# Designing a minibinder against ThiS

The target was the thiamine biosynthesis protein ThiS from a Thermoproteota archaeon.

Target sequence: MRRQVRVRLEGEEVSVDASMRISELMRELGYHPEAHVPVVNGSPAPERMYLSDGDDVRFVRITVHHPGV

Starting minibinder: SNEDDSDDDREAILRELVKLFRKLVKAIKSGNMSDDDKKDLKKLLKRLAAAIIKLLGGGGEGLEIDFDADDDDISDDEVEKMVKKVEKALKKQ

A model of the two together, with the target as the first chain:
Amino acid sequence: MRRQVRVRLEGEEVSVDASMRISELMRELGYHPEAHVPVVNGSPAPERMYLSDGDDVRFVRITVHHPGV
Amino acid sequence: SNEDDSDDDREAILRELVKLFRKLVKAIKSGNMSDDDKKDLKKLLKRLAAAIIKLLGGGGEGLEIDFDADDDDISDDEVEKMVKKVEKALKKQ
């Protein structure tokens, strides 16, 4: 049985494996580390950080999306 | 999927990154963290600085941040250089 923590991810409450680092979660969810900054509780988070119950997590995009035409 | 969204996205992203960059500089300078966390935050600061400069239209090679050490060994002097380059680029806007 894997221990879970409940966090708010982009405003939605979800369960996350307690053994995941923020960088691993970012990658699992498809957020490219060169294109996003993890923000936990309003502050940029170190990549080796683990999440705790009640954390507010955002992945802030740092690149501009162009329409491609 | 239109150019108006791209311009609004660019300005919104830039504003957020500048806020995060400045918060991160303060945190690193305060020193209230483990050495490992400080190293991780310095790597993140480098990414933020590069992204901010790129968004400001500094894709020209003259504004490229040149950090030749590995990411795990960013000195406090390199941090100050990044801060100066970013703040100078922001003032040119």
């Amino acid at each position: 049985m894997r221990r879970q923590v409940r966090v708010r991810l982009e405003g939605e409450e979800v369960s996350v494996d307690a053994s995941m680092r923020i960088s691993e979660l970012m990658r699992e969810l498809g957020y490219h580390p060169e294109a996003h900054v993890p923000v936990v509780n309003g502050s940029p988070a170190p990549e080796r950080m683990y999440l705790s119950d009640g954390d507010d997590v955002r992945f802030v995009r740092i690149t501009v999306h162009h329409p491609g035409v | 999927s239109n150019e108006d969204d791209s311009d609004d996205d660019r300005e919104a992203i830039l504003r957020e990154l500048v806020k995060l960059f400045r918060k991160l500089v303060k945190a690193i300078k305060s020193g209230n963290m483990s050495d490992d966390d400080k190293k991780d935050l310095k790597k993140l600061l480098k990414r933020l600085a590069a992204a901010i400069i790129k968004l400001l239209g500094g894709g020209g090679e003259g504004l490229e941040i040149d950090f030749d050490a590995d990411d795990d060994d960013i000195s406090d002097d390199e941090v100050e250089k990044m801060v100066k380059k970013v703040e100078k680029a922001l003032k040119k806007q």

All structures and binding effects described here, however plausible, were computed and not measured.

## The first helix and the target's strands

The first design tried p.Leu17Gln/p.Leu20Tyr/p.Lys23Arg/p.Asp40Glu in the binder, and modelled binding dropped sharply against the starting sequence, which remained the reference. In the binder's first helix, Leu17 had rested on target Ile62, Leu20 had covered target Val39, Pro44 and Val60, and Lys23 had hydrogen-bonded to the backbone of target Gly42. In the second helix, Asp40 had formed a salt bridge with target Arg48.

The variant could not be placed reliably on the target. A polar glutamine and a bulky tyrosine may have suited the hydrophobic surface poorly, but no single mutation could be blamed.

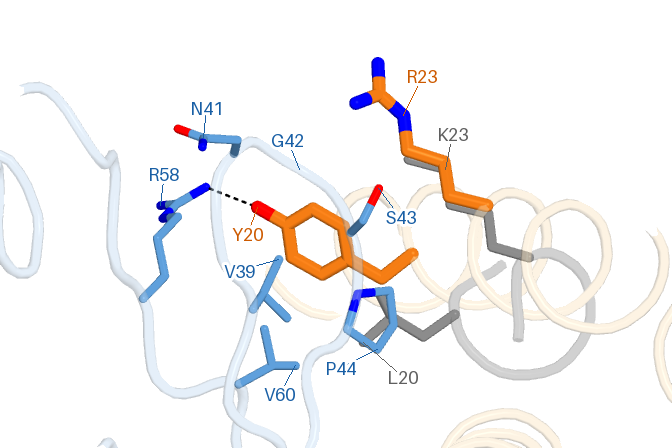
Binder mutations p.Leu20Tyr/p.Lys23Arg near target Val39, Gly42, Pro44 and Val60, with old side chains in gray, new ones in orange and target residues in blue. Each close-up shows one of several predicted models, with close polar atoms joined by dashes; the description keeps to bonds found in a majority of the models.

Relative to the reference, p.Leu17Phe seemed to favor complex formation in the prediction, and it was carried forward. Like leucine, the phenylalanine lay against target Ile62, where its broad ring plausibly covered the branched side chain better. Elsewhere, binder Lys23 gained contact with target Pro44, while binder Leu48 lost contact with target Val37.

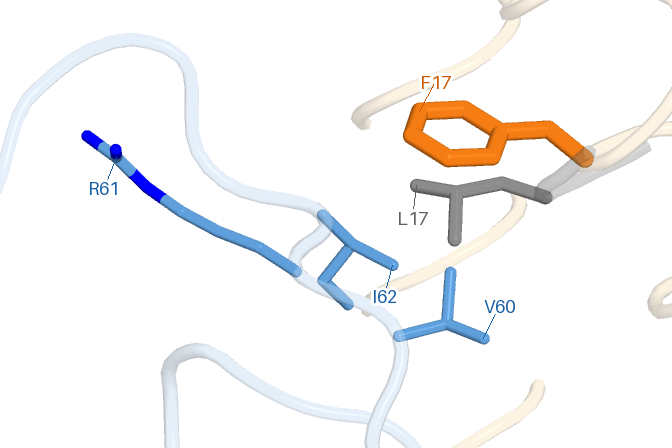
Binder mutation p.Leu17Phe beside target Val60, Arg61 and Ile62.

## The surroundings of target Arg48

Due to p.Asp36Ala, the predicted interaction was undermined, and the reference was kept. Binder Asp36, in the second helix, had both touched target Arg48 and paired with its charge. Alanine preserved the touch but could not form a salt bridge. That loss probably mattered in this sequence, even though a new bridge appeared between binder Arg47 and target Glu47.

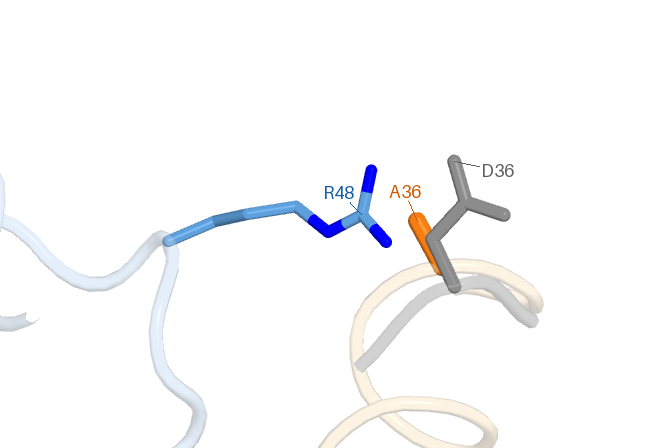
Binder mutation p.Asp36Ala beside target Arg48.

The p.Phe17Trp/p.Leu20Met/p.Asp36Glu/p.Arg47Tyr variant's engagement with the target was predicted to fade severely, so it was set aside. No dependable pose emerged. Tryptophan added bulk where binder Phe17 had met target Ile62, methionine put a more flexible chain over target Val39, Pro44 and Val60, and glutamate lengthened the acid facing target Arg48. Binder Arg47 had hydrogen-bonded to the backbone of target Pro33 and leaned on target Glu34, a reach that a rigid tyrosine might not reproduce. Any of these could have contributed.

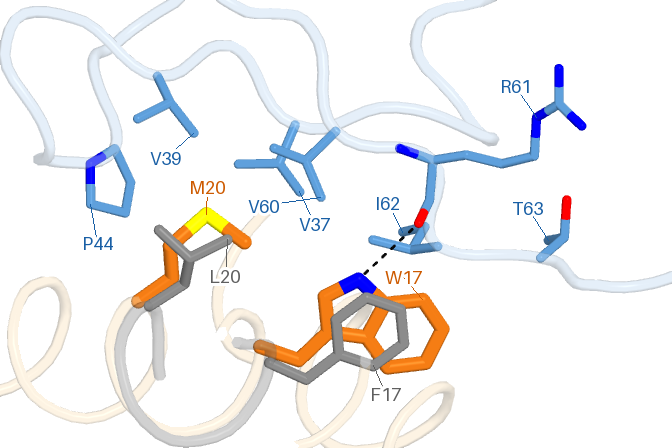
Binder mutations p.Phe17Trp/p.Leu20Met near target Val39, Pro44, Val60 and Ile62.

The p.Asn2Tyr/p.Ala27Ser/p.Asp36Ala variant was expected to leave the binder better able to bind, and it became the reference. Binder positions 2, in the opening loop, and 27, in the first helix, had no lasting target contact before or after. Ala36 again stayed against target Arg48 without the salt bridge.

The contacts did not explain the gain. Because p.Asp36Ala alone had fared worse, one or both of its companions presumably compensated, perhaps through the binder's own fold.

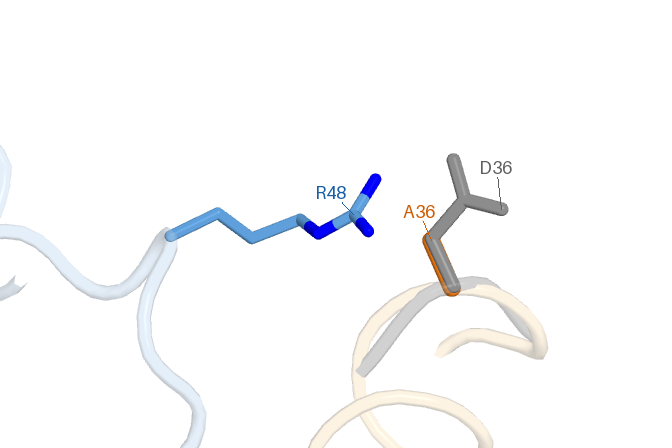
Binder mutation p.Asp36Ala with target Arg48.

## Both helices and the binder's periphery

Given p.Lys23Leu/p.Met33Tyr/p.Lys54Ala, computed binding stayed about level, and the reference stood. Binder Leu23 still met target Pro44 but lacked the amino group that had bonded to the backbone of target Gly42. Ala54, in the second helix, only grazed target Val64, against which the lysine had packed. Meanwhile Tyr33, in the loop between the first two helices, reached target Pro46, which the methionine had not steadily done. Gains and losses may have cancelled.

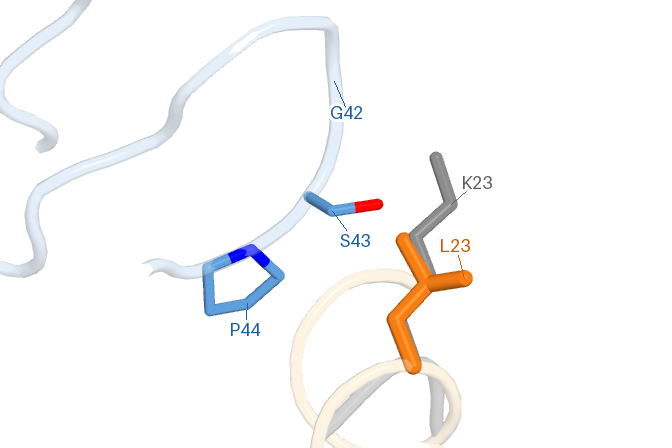
Binder mutation p.Lys23Leu near target Gly42, Ser43 and Pro44.

The next design tried p.Glu16Ala/p.Asp37Asn/p.Leu44Met/p.Ala69Ser, and modelled binding fell steeply, leaving the reference in place. Alanine removed the salt bridge between binder Glu16, in the first helix, and target Arg58. In the second helix, Leu44 had sat on target Val37 and Pro38, whereas methionine gave up Val37 and touched Pro38, Pro46 and Glu47.

Binder Asn37 kept the contact with target Pro46, and loop position 69 stayed out of contact. Binder Asp40 and Lys54 also lost their packing against target Glu47 and Val64, respectively. The missing charge pair and shifted hydrophobic contact were plausible causes, though neither was isolated.

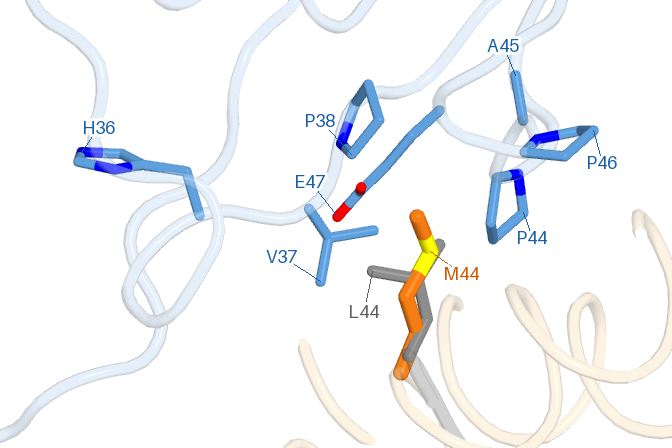
Binder mutation p.Leu44Met among target Val37, Pro38, Pro46 and Glu47.

Compared with the reference, p.Glu16Ile/p.Leu24Tyr/p.Arg47Met/p.Ala50Leu seemed to strongly disfavor the predicted complex and was not adopted. The binder's placement was too uncertain to show new contacts. Isoleucine could not replace binder Glu16's salt bridge to target Arg58, nor could methionine supply binder Arg47's hydrogen bond to the target Pro33 backbone. Tyrosine enlarged binder position 24, which had rested on target Pro44, and leucine enlarged position 50, which had made no steady contact. Losing both polar anchors may have been costly.

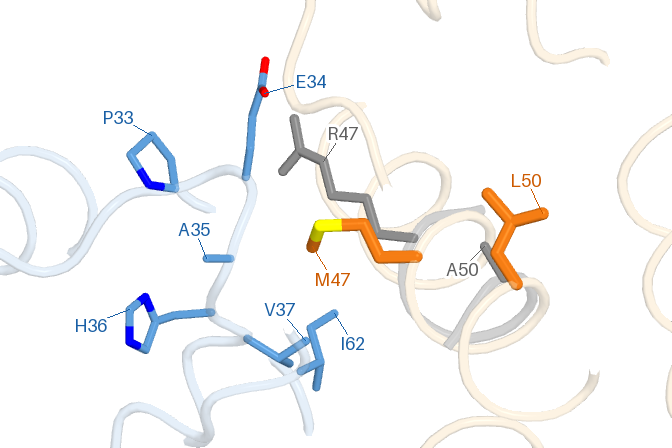
Binder mutations p.Arg47Met/p.Ala50Leu, with the variant laid onto the earlier design's pose, near target Pro33, Glu34, Val37 and Ile62.

With p.Asp4Gly, the computed interaction was essentially undisturbed, and the reference was retained. Neither residue at this position in the binder's opening loop engaged the target. Binder Asp40 gained packing against target Arg48 and binder Lys54 lost it against target Val64, with no evident net effect.

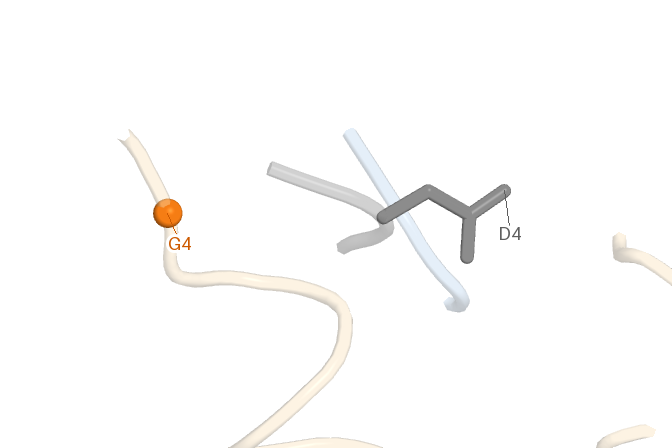
Binder mutation p.Asp4Gly, with the old binder laid onto the new pose and no target residue near enough to draw.

The p.Leu20Lys/p.Asp37Met/p.Leu48Glu variant's predicted engagement faded drastically, and it was dropped. It had no trustworthy pose. Lysine brought a charge to binder position 20, which had covered target Val39, Pro44 and Val60, and glutamate brought another to position 48, which had just brushed target Ile62. Methionine replaced the binder aspartate on target Pro46. Burying an unpaired charge costs its favorable contacts with water, which offered a likely but untested explanation.

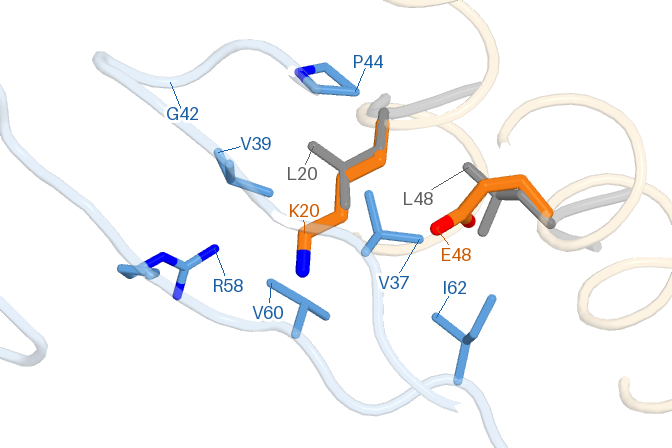
Binder mutations p.Leu20Lys/p.Leu48Glu, with the variant laid onto the earlier design's pose, near target Val37, Val39, Pro44, Val60 and Ile62.

The p.Asp7Glu variant was predicted to leave the binder about as able to bind as before, so the reference did not change. The mutation lengthened an acid early in the first helix, where neither side chain had a steady partner on the target.

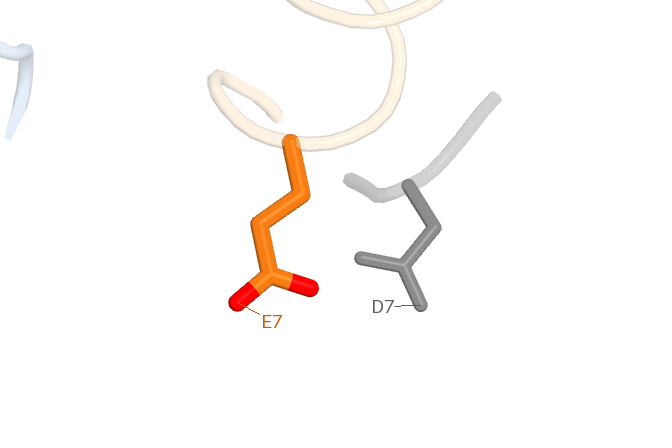
Binder mutation p.Asp7Glu, with no target residue close enough to show.

Modelled binding, given p.Glu16Arg/p.Asp37Ser/p.Asp40Tyr/p.Leu44Gln, dropped far below that of the reference, which was kept. No reliable complex was obtained. Arginine reversed the binder charge that had paired with target Arg58. Tyrosine displaced binder Asp40, which had bridged to target Arg48 and hydrogen-bonded to the backbone of target Glu47 and Arg48. Serine shortened the residue on target Pro46, and glutamine put a polar group where binder Leu44 had met target Val37 and Pro38. Charge pairing and hydrophobic packing probably suffered together.

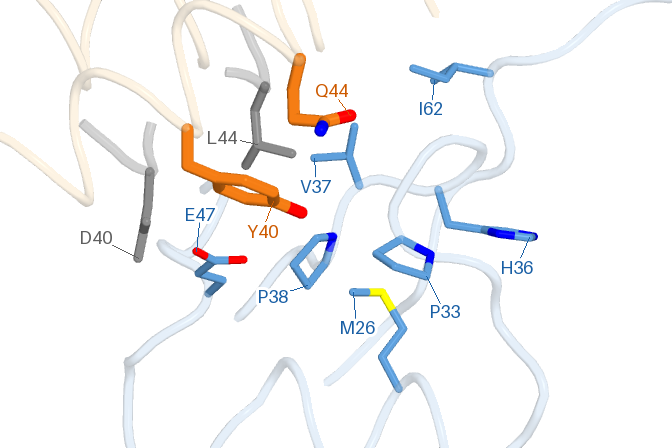
Binder mutations p.Asp40Tyr/p.Leu44Gln near target His36, Val37, Pro38 and Glu47.

## The target loop from Pro44 to Arg48

Another design tried p.Met33Tyr/p.Asp37Glu/p.Asp66Arg/p.Glu78Gln; modelled binding rose, and this became the reference. Binder Tyr33 again reached target Pro46, and aromatic rings often stack well on proline. Binder Glu37, longer than the aspartate, kept Pro46 and extended to target Arg48. Arg66, in a binder loop, and Gln78, in the third helix, stayed out of steady contact, like their predecessors.

The backbone of binder Ala36 also gained a hydrogen bond to target Arg48, binder Arg47 formed a salt bridge with target Glu47, and binder Asp40 no longer held its charge close to that glutamate. A closer fit around this loop plausibly helped, but the credit belonged to the set, especially as Tyr33 had appeared earlier in a design with no net gain.

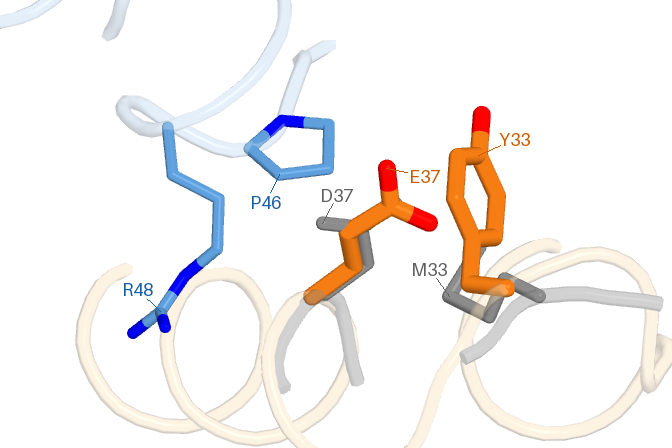
Binder mutations p.Met33Tyr/p.Asp37Glu beside target Pro46 and Arg48.

Relative to this reference, p.Glu16Phe/p.Leu41His/p.Leu44Phe/p.Leu48Ala appeared to heavily disfavor complex formation in the model and was discarded. Its pose could not be established. Phenylalanine removed the binder acid facing target Arg58, and histidine made position 41 more polar where leucine had lain on target Ala45 and Pro46. A second phenylalanine added bulk over target Val37 and Pro38, while alanine shrank the leucine at the edge of target Ile62. Replacing these leucines together may also have disturbed the second helix's packing within the binder.

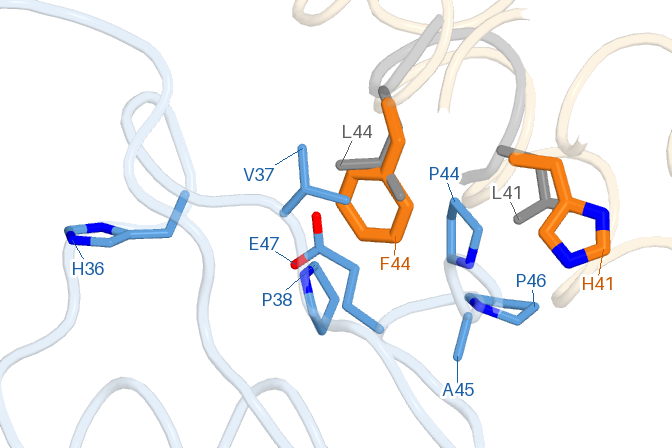
Binder mutations p.Leu41His/p.Leu44Phe, with the variant laid onto the earlier design's pose, near target Val37, Pro38, Ala45 and Pro46.

Following p.Glu3His/p.Lys43Arg/p.Asp70Lys, the predicted interaction was largely undisturbed, and the reference stayed. Binder loop positions 3 and 70 remained out of contact. In the second helix, Lys43 had no steady partner in the reference, whereas arginine bridged to target Glu47 but also approached the positive charge of target Arg48. Attraction and repulsion may have balanced. New contacts from binder Tyr33 and Glu37 to target Met49 brought no evident net benefit.

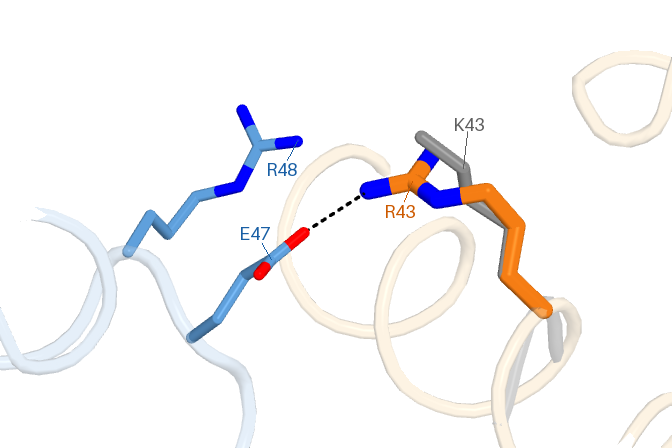
Binder mutation p.Lys43Arg near target Glu47 and Arg48.

The p.Leu24Met variant's engagement with the target was predicted to fade, and the mutation was not kept. Both residues lay against target Pro44 from the binder's first helix, but the salt bridge between binder Arg47 and target Glu47 disappeared. The flexible methionine may have seated the helix less well than branched leucine, with effects across the interface.

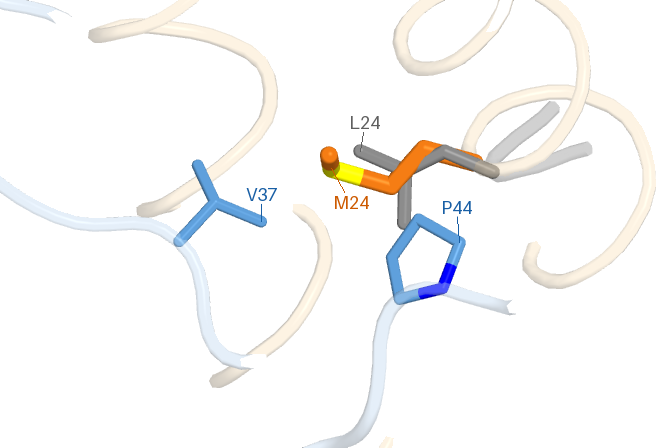
Binder mutation p.Leu24Met near target Val37 and Pro44.

## The whole interface

The best design carried p.Asn2Tyr/p.Leu17Phe/p.Ala27Ser/p.Met33Tyr/p.Asp36Ala/p.Asp37Glu/p.Asp66Arg/p.Glu78Gln. It was predicted to bind far better than the starting sequence, with a confidently modelled interface.

Final minibinder: SYEDDSDDDREAILREFVKLFRKLVKSIKSGNYSDAEKKDLKKLLKRLAAAIIKLLGGGGEGLEIRFDADDDDISDDQVEKMVKKVEKALKKQ

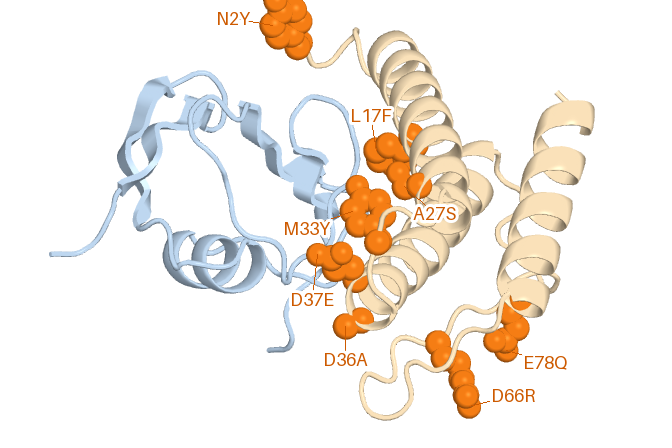
The final complex, with the target in pale blue, the binder in pale orange and side chains that differ from the start as orange spheres.

The predictions favored a hydrophobic binder face over the target's strands and prolines. Phe17 and Ala51 met target Ile62, Leu20 covered target Val39, Pro44 and Val60, and Leu24 rested on target Pro44. Leu41 lay on target Ala45 and Pro46, and Leu44 on target Val37 and Pro38. Single mutations supported phenylalanine over leucine at position 17 and leucine over methionine at position 24.

Around that face, the favored design matched the target's charges and backbone. Binder Glu16 paired with target Arg58, Asp40 with target Arg48, and Arg47 with target Glu47, while Lys23 and Arg47 bonded to the backbone of target Gly42 and Pro33, respectively. Binder Tyr33 and Glu37 added coverage of target Pro46 and Arg48, and Ala36 was favored only alongside other mutations.

The predictions argued against putting polar or charged groups on the hydrophobic face, enlarging several of its residues at once, or removing the acids facing the target's arginines. Every severe predicted loss involved binder Glu16 or Leu20, although always with other mutations, so the cautious choice was to preserve both.